# Reading the interface between a minibinder and the toxin RelE

Let's begin on the surface that our binder covers on the toxin RelE from Methanobrevibacter. A helix runs through it, presenting valine and leucine side chains among charged ones, and around it lie the N-terminus and loops bearing arginine, lysine and aspartate. Our 93-residue minibinder meets this surface mainly with its first and fourth helices.

Here is the target: MTTEYTIKTYPKFDKEFKKLTKKCPSLEEDFERLKKVLLLDLKRGDHRLTQDRYNQIPGLGSKVKFPVFKIKKFRCKSIKEGNRSPFRFIFILSRKHNIIYFTECYYKSKQEIENKKRIQDICANYEIYFNE

And here is the starting binder: QKELTPEEERYKGYLLIVYLLKYLFGEISYEEFKKLSKNLNDKQKKALKFVYNKYLKFKKEIKKTGEYTKEYYSDEFYDILEDAIEYYDKLVQ

Predicted starting complex, target first:
Amino acid sequence: MTTEYTIKTYPKFDKEFKKLTKKCPSLEEDFERLKKVLLLDLKRGDHRLTQDRYNQIPGLGSKVKFPVFKIKKFRCKSIKEGNRSPFRFIFILSRKHNIIYFTECYYKSKQEIENKKRIQDICANYEIYFNE
Amino acid sequence: QKELTPEEERYKGYLLIVYLLKYLFGEISYEEFKKLSKNLNDKQKKALKFVYNKYLKFKKEIKKTGEYTKEYYSDEFYDILEDAIEYYDKLVQ
């Protein structure tokens, strides 16, 4: 990829993702495609993301220095709902460090709100997590 | 001669797909799209034809249903984009 961003994932995200693959056999392929679409959206938007697919998460406090997004329109090929699948993905965007850091994924019916504590902890220690 | 690596050539294909969609959906001009459509390989040409054919099907559906919401257009844009990425990836594999 000729993009500026490196995509990384949090260890608990990896465990959550593996668990979700049992519900959606195509999930690994779907996530690889999501990552490509995200990079293309950042490129064509001059590092800005549209609100129709990427909802910026409020209420994280002033110590969270990076924008954090929830992806609500995730296409899962194994489910007929298309882009309205019940999967949610959370990532931190650091334009300064050229990092996209996925923190959490979950199934909508099991969890309504993202883990804000996790986001805050990762952001407080971003130098460790972005460089691993 | 400036030859792209296989990875760079694949990425060019993704950009071509996105920019053709932007043109077809009225977000950019033909001239803006044309700047990127030089020196296409056969697989890229096939991918762009795939996009165009999907768009034509979408246009026919719009005429039948009369659906014009911004959300409906955005959803179709990304459905075609994701289909085309998958199609293109299989061609370049």

Every structure is computed, and every effect comes from comparing predicted interfaces, with nothing measured. We compare each design with the best so far, which we call the baseline, and mutations carry forward only when their design ranks higher.

## 1. L15F and D75L

On the binder's first helix, Leu15 rests against target Leu40, while on its fourth, Asp75 forms salt bridges with target Lys73 and Arg84. With L15F and D75L together, the design is predicted to bind far more weakly.

Phe15 extends to target Lys43 and Arg44, and Leu75 lies against Lys73, Asn83 and Arg84 with no charge to offer. Lost salt bridges, here and elsewhere, probably matter, but we cannot separate the two mutations.

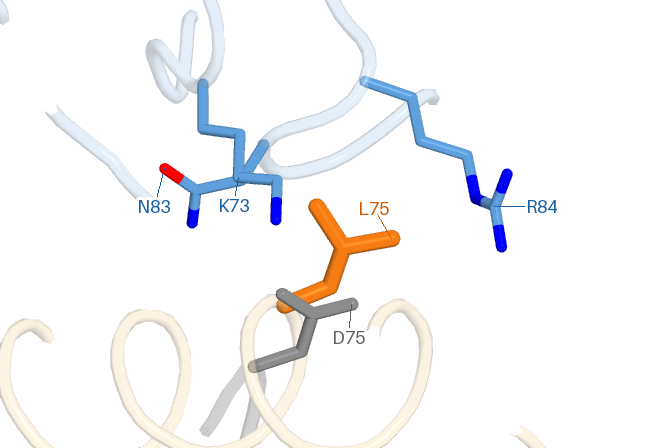
D75L with target Lys73, Asn83 and Arg84, showing the old side chain in gray, the new one in orange and target residues in blue. Here and below, any dashes link polar atoms that lie close in one sampled model; some don't hold up in repeat predictions, and the text doesn't count them.

## 2. E82D

Binder Glu82, on the fourth helix, touches target Arg33, Val37 and Arg75 and pairs its charge with Arg33 and Arg53. Shortening it with E82D brings a large predicted loss. The binder can no longer be placed with confidence. Since the charge is unchanged, the reach of glutamate seems to count.

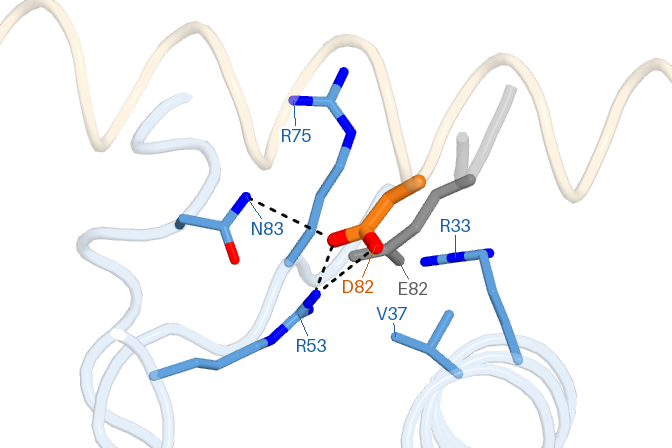
E82D amid target Arg33, Val37, Arg53, Arg75 and Asn83.

## 3. E86D

One turn along, E86D shortens binder Glu86, which makes a salt bridge with target Lys77 but sits near the like charge of Glu29. This design ranks higher and becomes the baseline.

Asp86, still near Glu29, now pairs with both Arg33 and Lys77, while binder Glu82 gives up its own bridge to Arg33. The shorter acid may simply fit better between these positive charges.

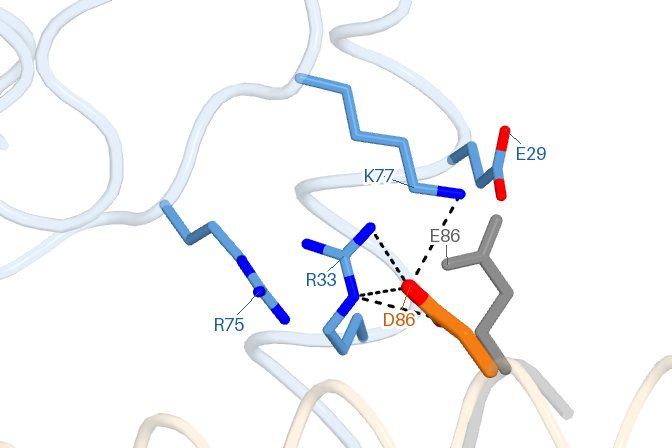
E86D beside target Glu29, Arg33, Arg75 and Lys77.

## 4. E27I and I85F

In a binder loop, Glu27 pairs with target Arg44, and on the fourth helix Ile85 grazes target Arg33, Lys36, Val37 and Leu40. Combining E27I and I85F is expected to reduce affinity sharply. We get no reliable arrangement to inspect, so the cause could be the missing salt bridge, crowding by the ring, or both.

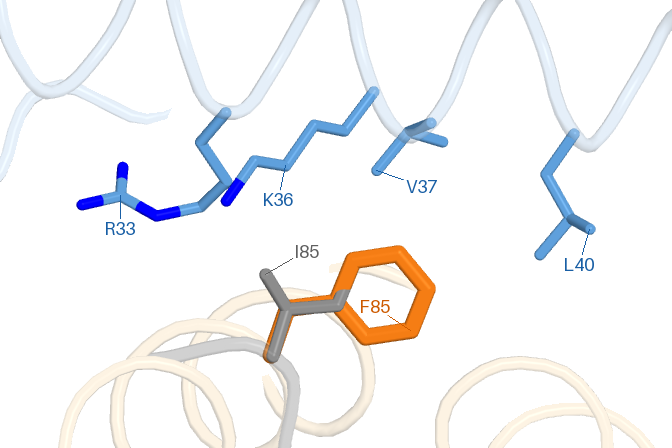
I85F facing target Arg33, Lys36, Val37 and Leu40.

## 5. D86R

Now D86R reverses the charge of binder Asp86, the partner of target Arg33 and Lys77. The design ranks far lower, and its position on the target becomes uncertain. Repulsion from those two residues plausibly outweighs any attraction to nearby Glu29.

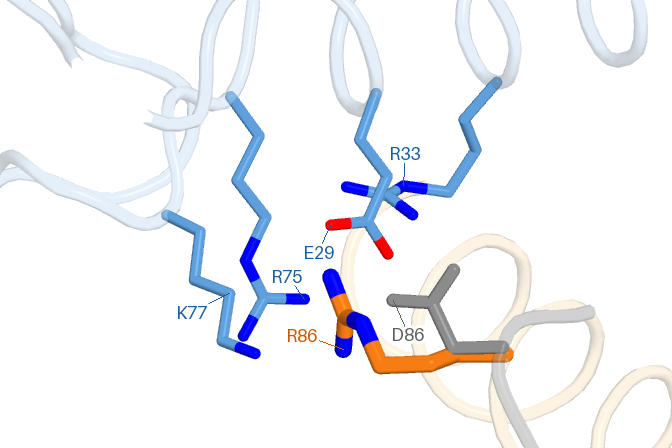
D86R with target Glu29, Arg33, Arg75 and Lys77.

## 6. F77E and D89E

Both F77E and D89E fall on the binder's fourth helix, where Phe77 leans on target Arg44 and Asp89 pairs with target Lys36. The result is a predicted loss.

Glu89 preserves the salt bridge, but Glu77 hardly reaches Arg44, and binder Tyr14 loses its hydrogen bond to Lys36. Removing the aromatic surface may be costly, though the longer acid could also disturb the lysine.

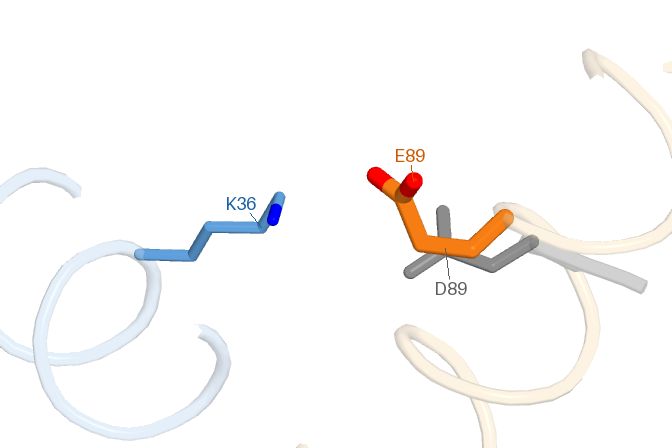
D89E next to target Lys36.

## 7. S74K and D83E

On the same helix, binder Ser74 hydrogen-bonds to target Asp52, and binder Asp83 pairs with target Arg75. With S74K and D83E, the binder is predicted to bind more weakly.

Notice that both new residues form salt bridges with those same partners. Binder Tyr14, however, comes away from target Lys36. That shift may contribute, but we cannot assign it to either mutation.

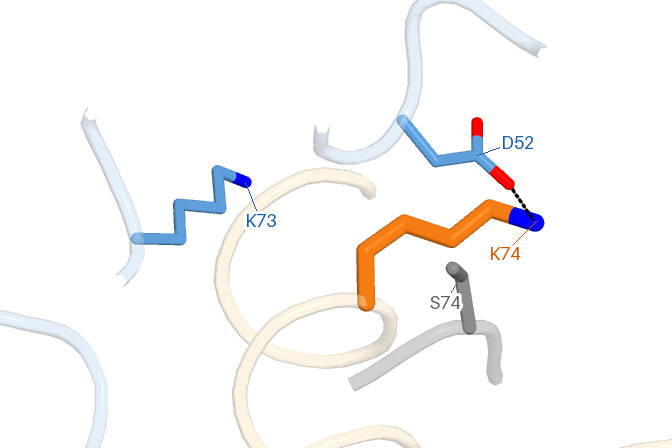
S74K near target Asp52 and Lys73.

## 8. S74F and L81M

Here S74F replaces the binder serine that bonds to target Asp52, and L81M replaces the fourth-helix leucine that sits on target Val37. This pair ranks lower. Met81 maintains the contact with Val37, while Phe74 lies against Asp52 without a hydrogen bond. A nonpolar ring may be a poor neighbor for that carboxylate, although the more flexible methionine could share the blame.

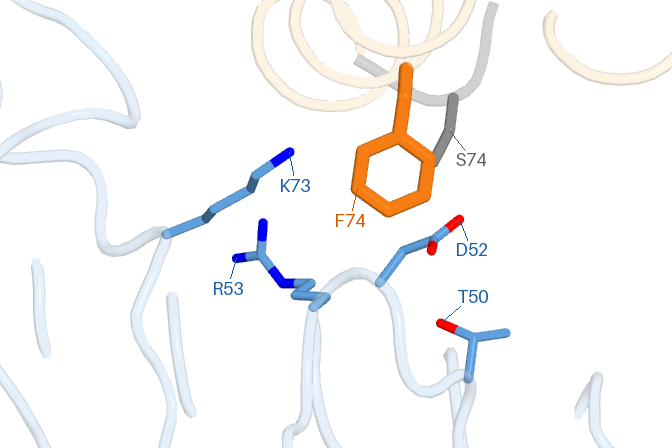
S74F among target Thr50, Asp52, Arg53 and Lys73.

## 9. Y78Q

Consider Tyr78 on the binder's fourth helix, which nestles against target Val37, Asp41 and Arg53 and hydrogen-bonds to Asp41 and Arg44. Y78Q produces a large predicted loss.

Gln78 retains only the contact with Arg53, and binder Leu81 also loses touch with Val37. Tyrosine probably suits this mixed surface because it combines a broad ring with a well-placed hydroxyl.

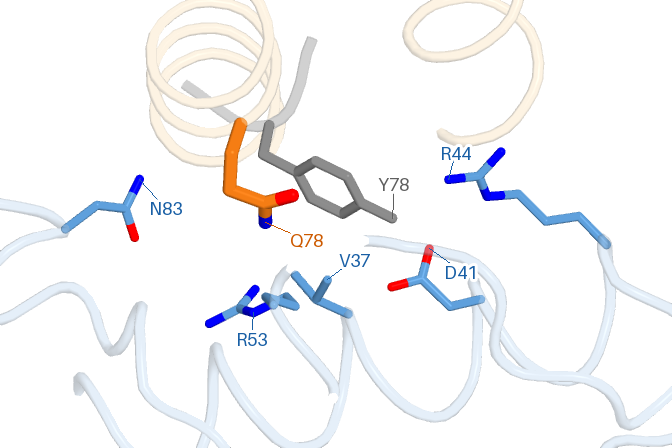
Y78Q with target Val37, Asp41, Arg44, Arg53 and Asn83.

## 10. E82S

In this baseline, binder Glu82 lies along target Arg33 and Arg75, pairs with Arg53 and hydrogen-bonds to Asn83. E82S is expected to reduce affinity greatly. No dependable model of the complex emerges. Taken with E82D, this suggests that the position needs a side chain long enough to bring its charge to the arginines.

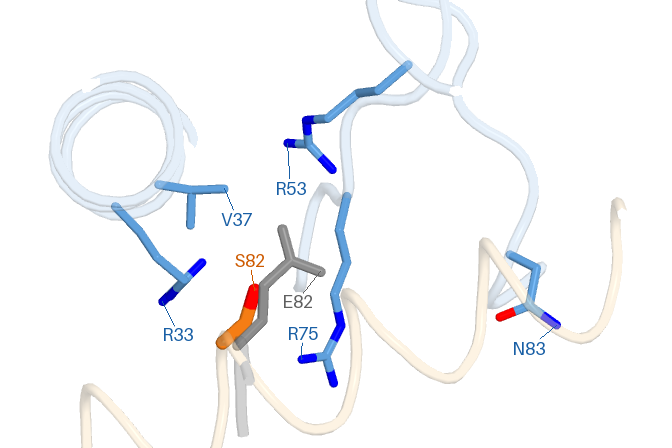
E82S amid target Arg33, Val37, Arg53, Arg75 and Asn83.

## 11. S74R

We return to binder Ser74 and its hydrogen bond to target Asp52, this time with S74R alone. The ranking is essentially unchanged, so serine stays. Arg74 gains a salt bridge to Asp52 but also approaches the positive charge of target Arg44, and the two effects may cancel.

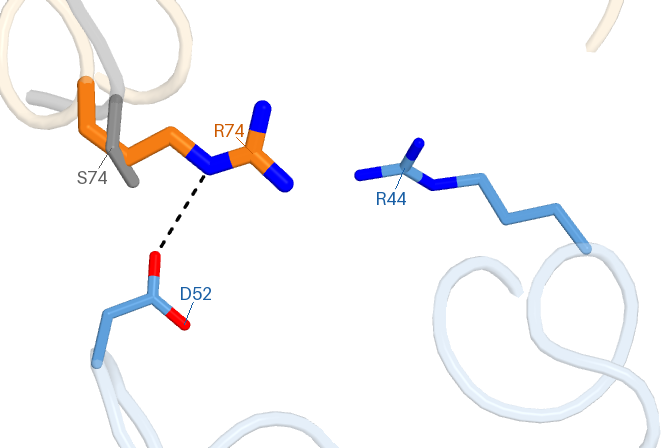
S74R with target Arg44 and Asp52.

## 12. E7Y and D75V

Glu7, on the binder's first helix, has no consistent partner in this baseline, whereas Asp75 pairs with target Lys73 and Arg84. The design carrying E7Y and D75V ranks much lower.

Tyr7 hydrogen-bonds to the backbone of target Met1, and Val75 touches Lys73, Asn83 and Arg84 but cannot form salt bridges. As with leucine at this position, the missing charge is the likely cause, though again there is a second mutation.

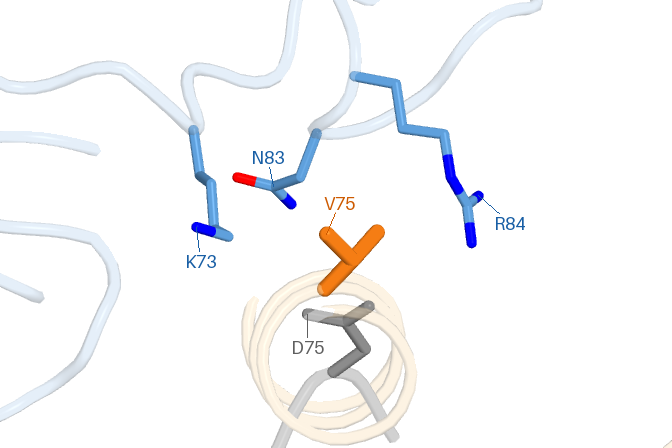
D75V beside target Lys73, Asn83 and Arg84.

## 13. D75R

D75R changes only binder Asp75, putting a positive charge where an acid engages target Lys73 and Arg84. This binder is predicted to bind far more weakly.

The new arginine touches both residues and hydrogen-bonds to target Asn83, yet its charge sits close to that of Arg84. Added hydrogen bonds apparently cannot make up for the lost acid, a reading that also fits the leucine and valine designs.

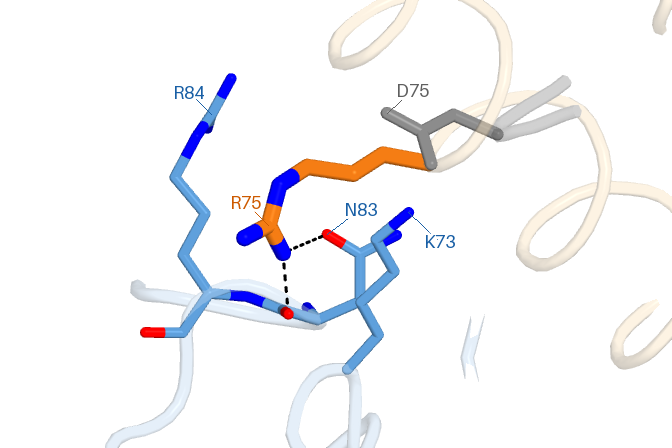
D75R facing target Lys73, Asn83 and Arg84.

## 14. Y11F

Over on the first helix, binder Tyr11 rests on target Met1 and Thr3. Removing its hydroxyl with Y11F gives a predicted gain, and we have a new baseline.

Phe11 contacts target Thr2, Thr3, Leu39 and Leu40. Elsewhere, binder Glu82 pairs with target Arg75, and binder Ile85 settles against target Lys36. Tyrosine's hydroxyl may be awkward beside the leucines, so the added packing need not be the cause.

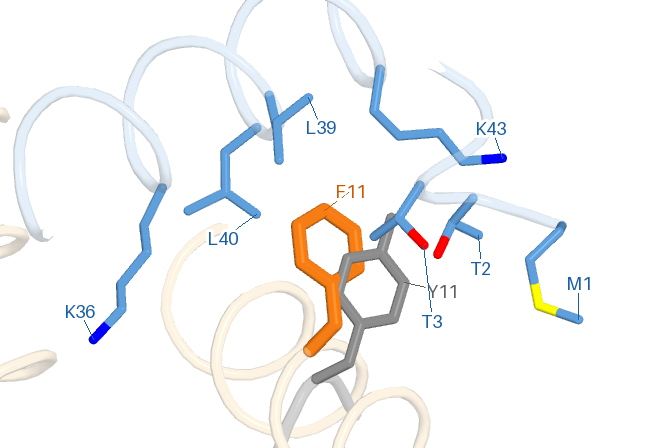
Y11F with target Met1, Thr2, Thr3, Lys36, Leu39, Leu40 and Lys43.

## 15. K22Q and D79N

Lys22, on the binder's first helix, only brushes target Arg44, and Asp79, on its fourth, only brushes target Arg75 and Asn83. Swapping both for neutral amides, through K22Q and D79N, is expected to enhance affinity, and both carry forward.

The new side chains touch just as lightly, so contacts do not explain the result. Less repulsion near Arg44 is one possibility, but neither mutation is tested alone.

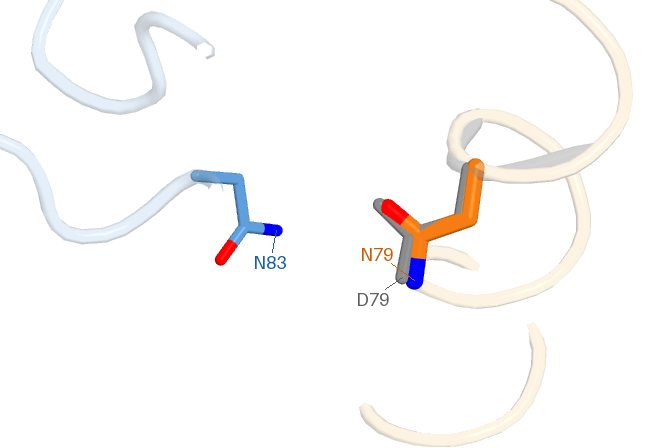
D79N near target Asn83.

## 16. F11W

Binder Phe11 now sits against target Thr3, Leu39 and Leu40, and F11W enlarges its ring. The design ranks about level with the baseline, which we keep. Trp11 holds those contacts and adds target Lys36, so extra surface here seems to offer little.

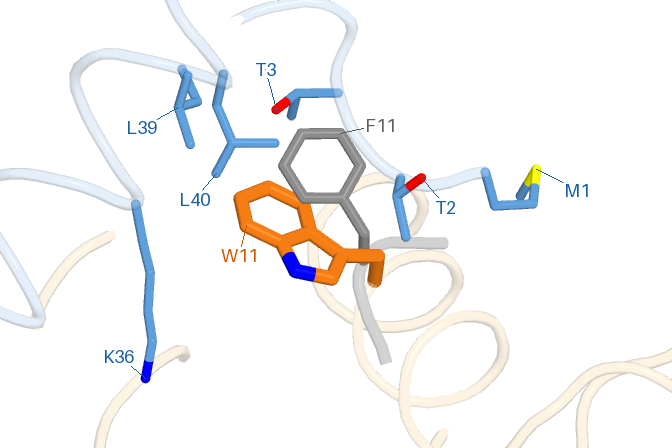
F11W among target Met1, Thr2, Thr3, Lys36, Leu39 and Leu40.

## 17. F11N

F11N instead trades the binder's ring, which covers target Thr3, Leu39 and Leu40, for a small polar group. Predicted binding hardly changes, and Phe11 stays.

Asn11 makes no lasting contact with the target, so packing does not explain the ranking at this position. Perhaps the earlier predicted gain owes more to removing tyrosine than to adding phenylalanine.

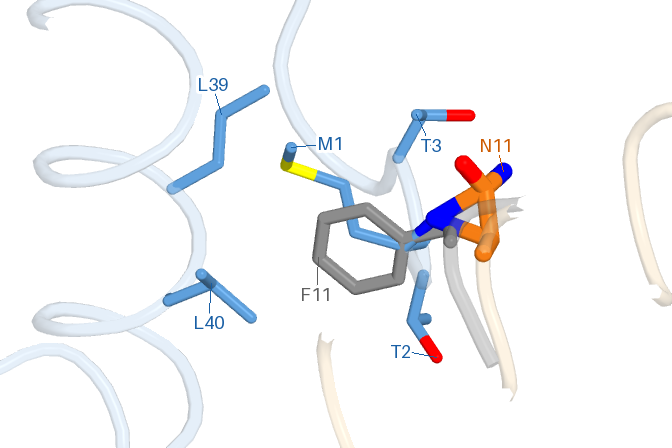
F11N with target Met1, Thr2, Thr3, Leu39 and Leu40.

## 18. N79Q and V92T

On the binder's fourth helix, Asn79 skims target Arg75 and Asn83, while Val92 has no regular partner on the target. N79Q with V92T leaves the ranking much as it is, and neither is kept. Gln79 just grazes Arg75 and Thr92 stays clear. Although binder Glu82 regains a salt bridge to target Arg53, both mutations appear too mild and peripheral to matter.

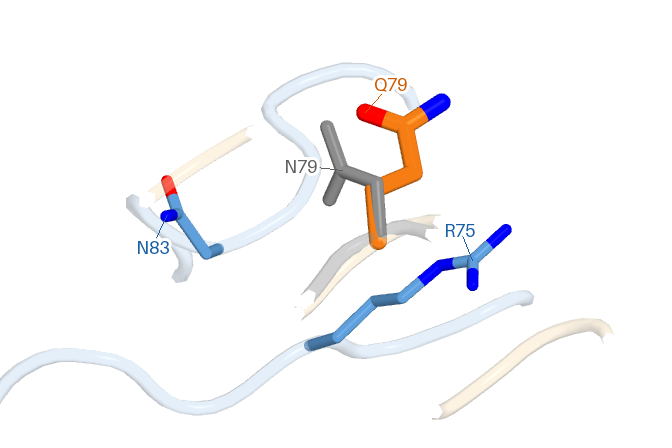
N79Q beside target Arg75 and Asn83.

## What this surface asks of a binder

Our best is design 15, which carries Y11F, K22Q, D79N and E86D. It ranks far higher than the start, and its interface is predicted with confidence.

Here is its sequence: QKELTPEEERFKGYLLIVYLLQYLFGEISYEEFKKLSKNLNDKQKKALKFVYNKYLKFKKEIKKTGEYTKEYYSDEFYNILEDAIDYYDKLVQ

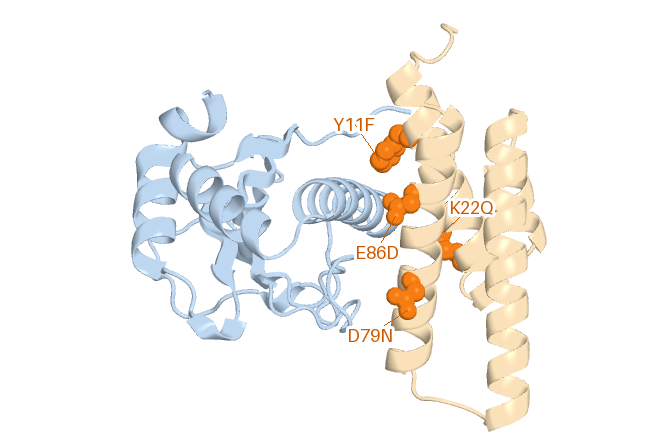
The whole final complex, with the target in pale blue, the binder in pale orange and side chains that differ from the start as orange spheres.

So what should we take away? The predictions favor acids along the binder's fourth helix: Asp75 facing target Lys73, a long Glu82 beside target Arg33 and Arg75, and a short Asp86 between target Arg33 and Lys77. They also favor binder Tyr78, which supplies both packing and hydrogen bonds.

Around these, binder Tyr14, Leu15 and Val18 cover target Leu40, binder Leu81 covers target Val37, and binder Phe77 lies on target Arg44. Binder Glu27, Glu71, Asp83 and Asp89 add salt bridges, though none of these supporting residues is tested alone. Binder position 11 does comparably with phenylalanine, tryptophan or asparagine, position 74 accepts serine or arginine, and neutral amides at 22 and 79 are favored as a pair.

The predictions argue against putting a positive charge at binder position 75 or 86, shortening Glu82 or trading Tyr78 for glutamine, and probably against a nonpolar residue at 75. On this surface, they reward matching both the charge and the reach of each side chain.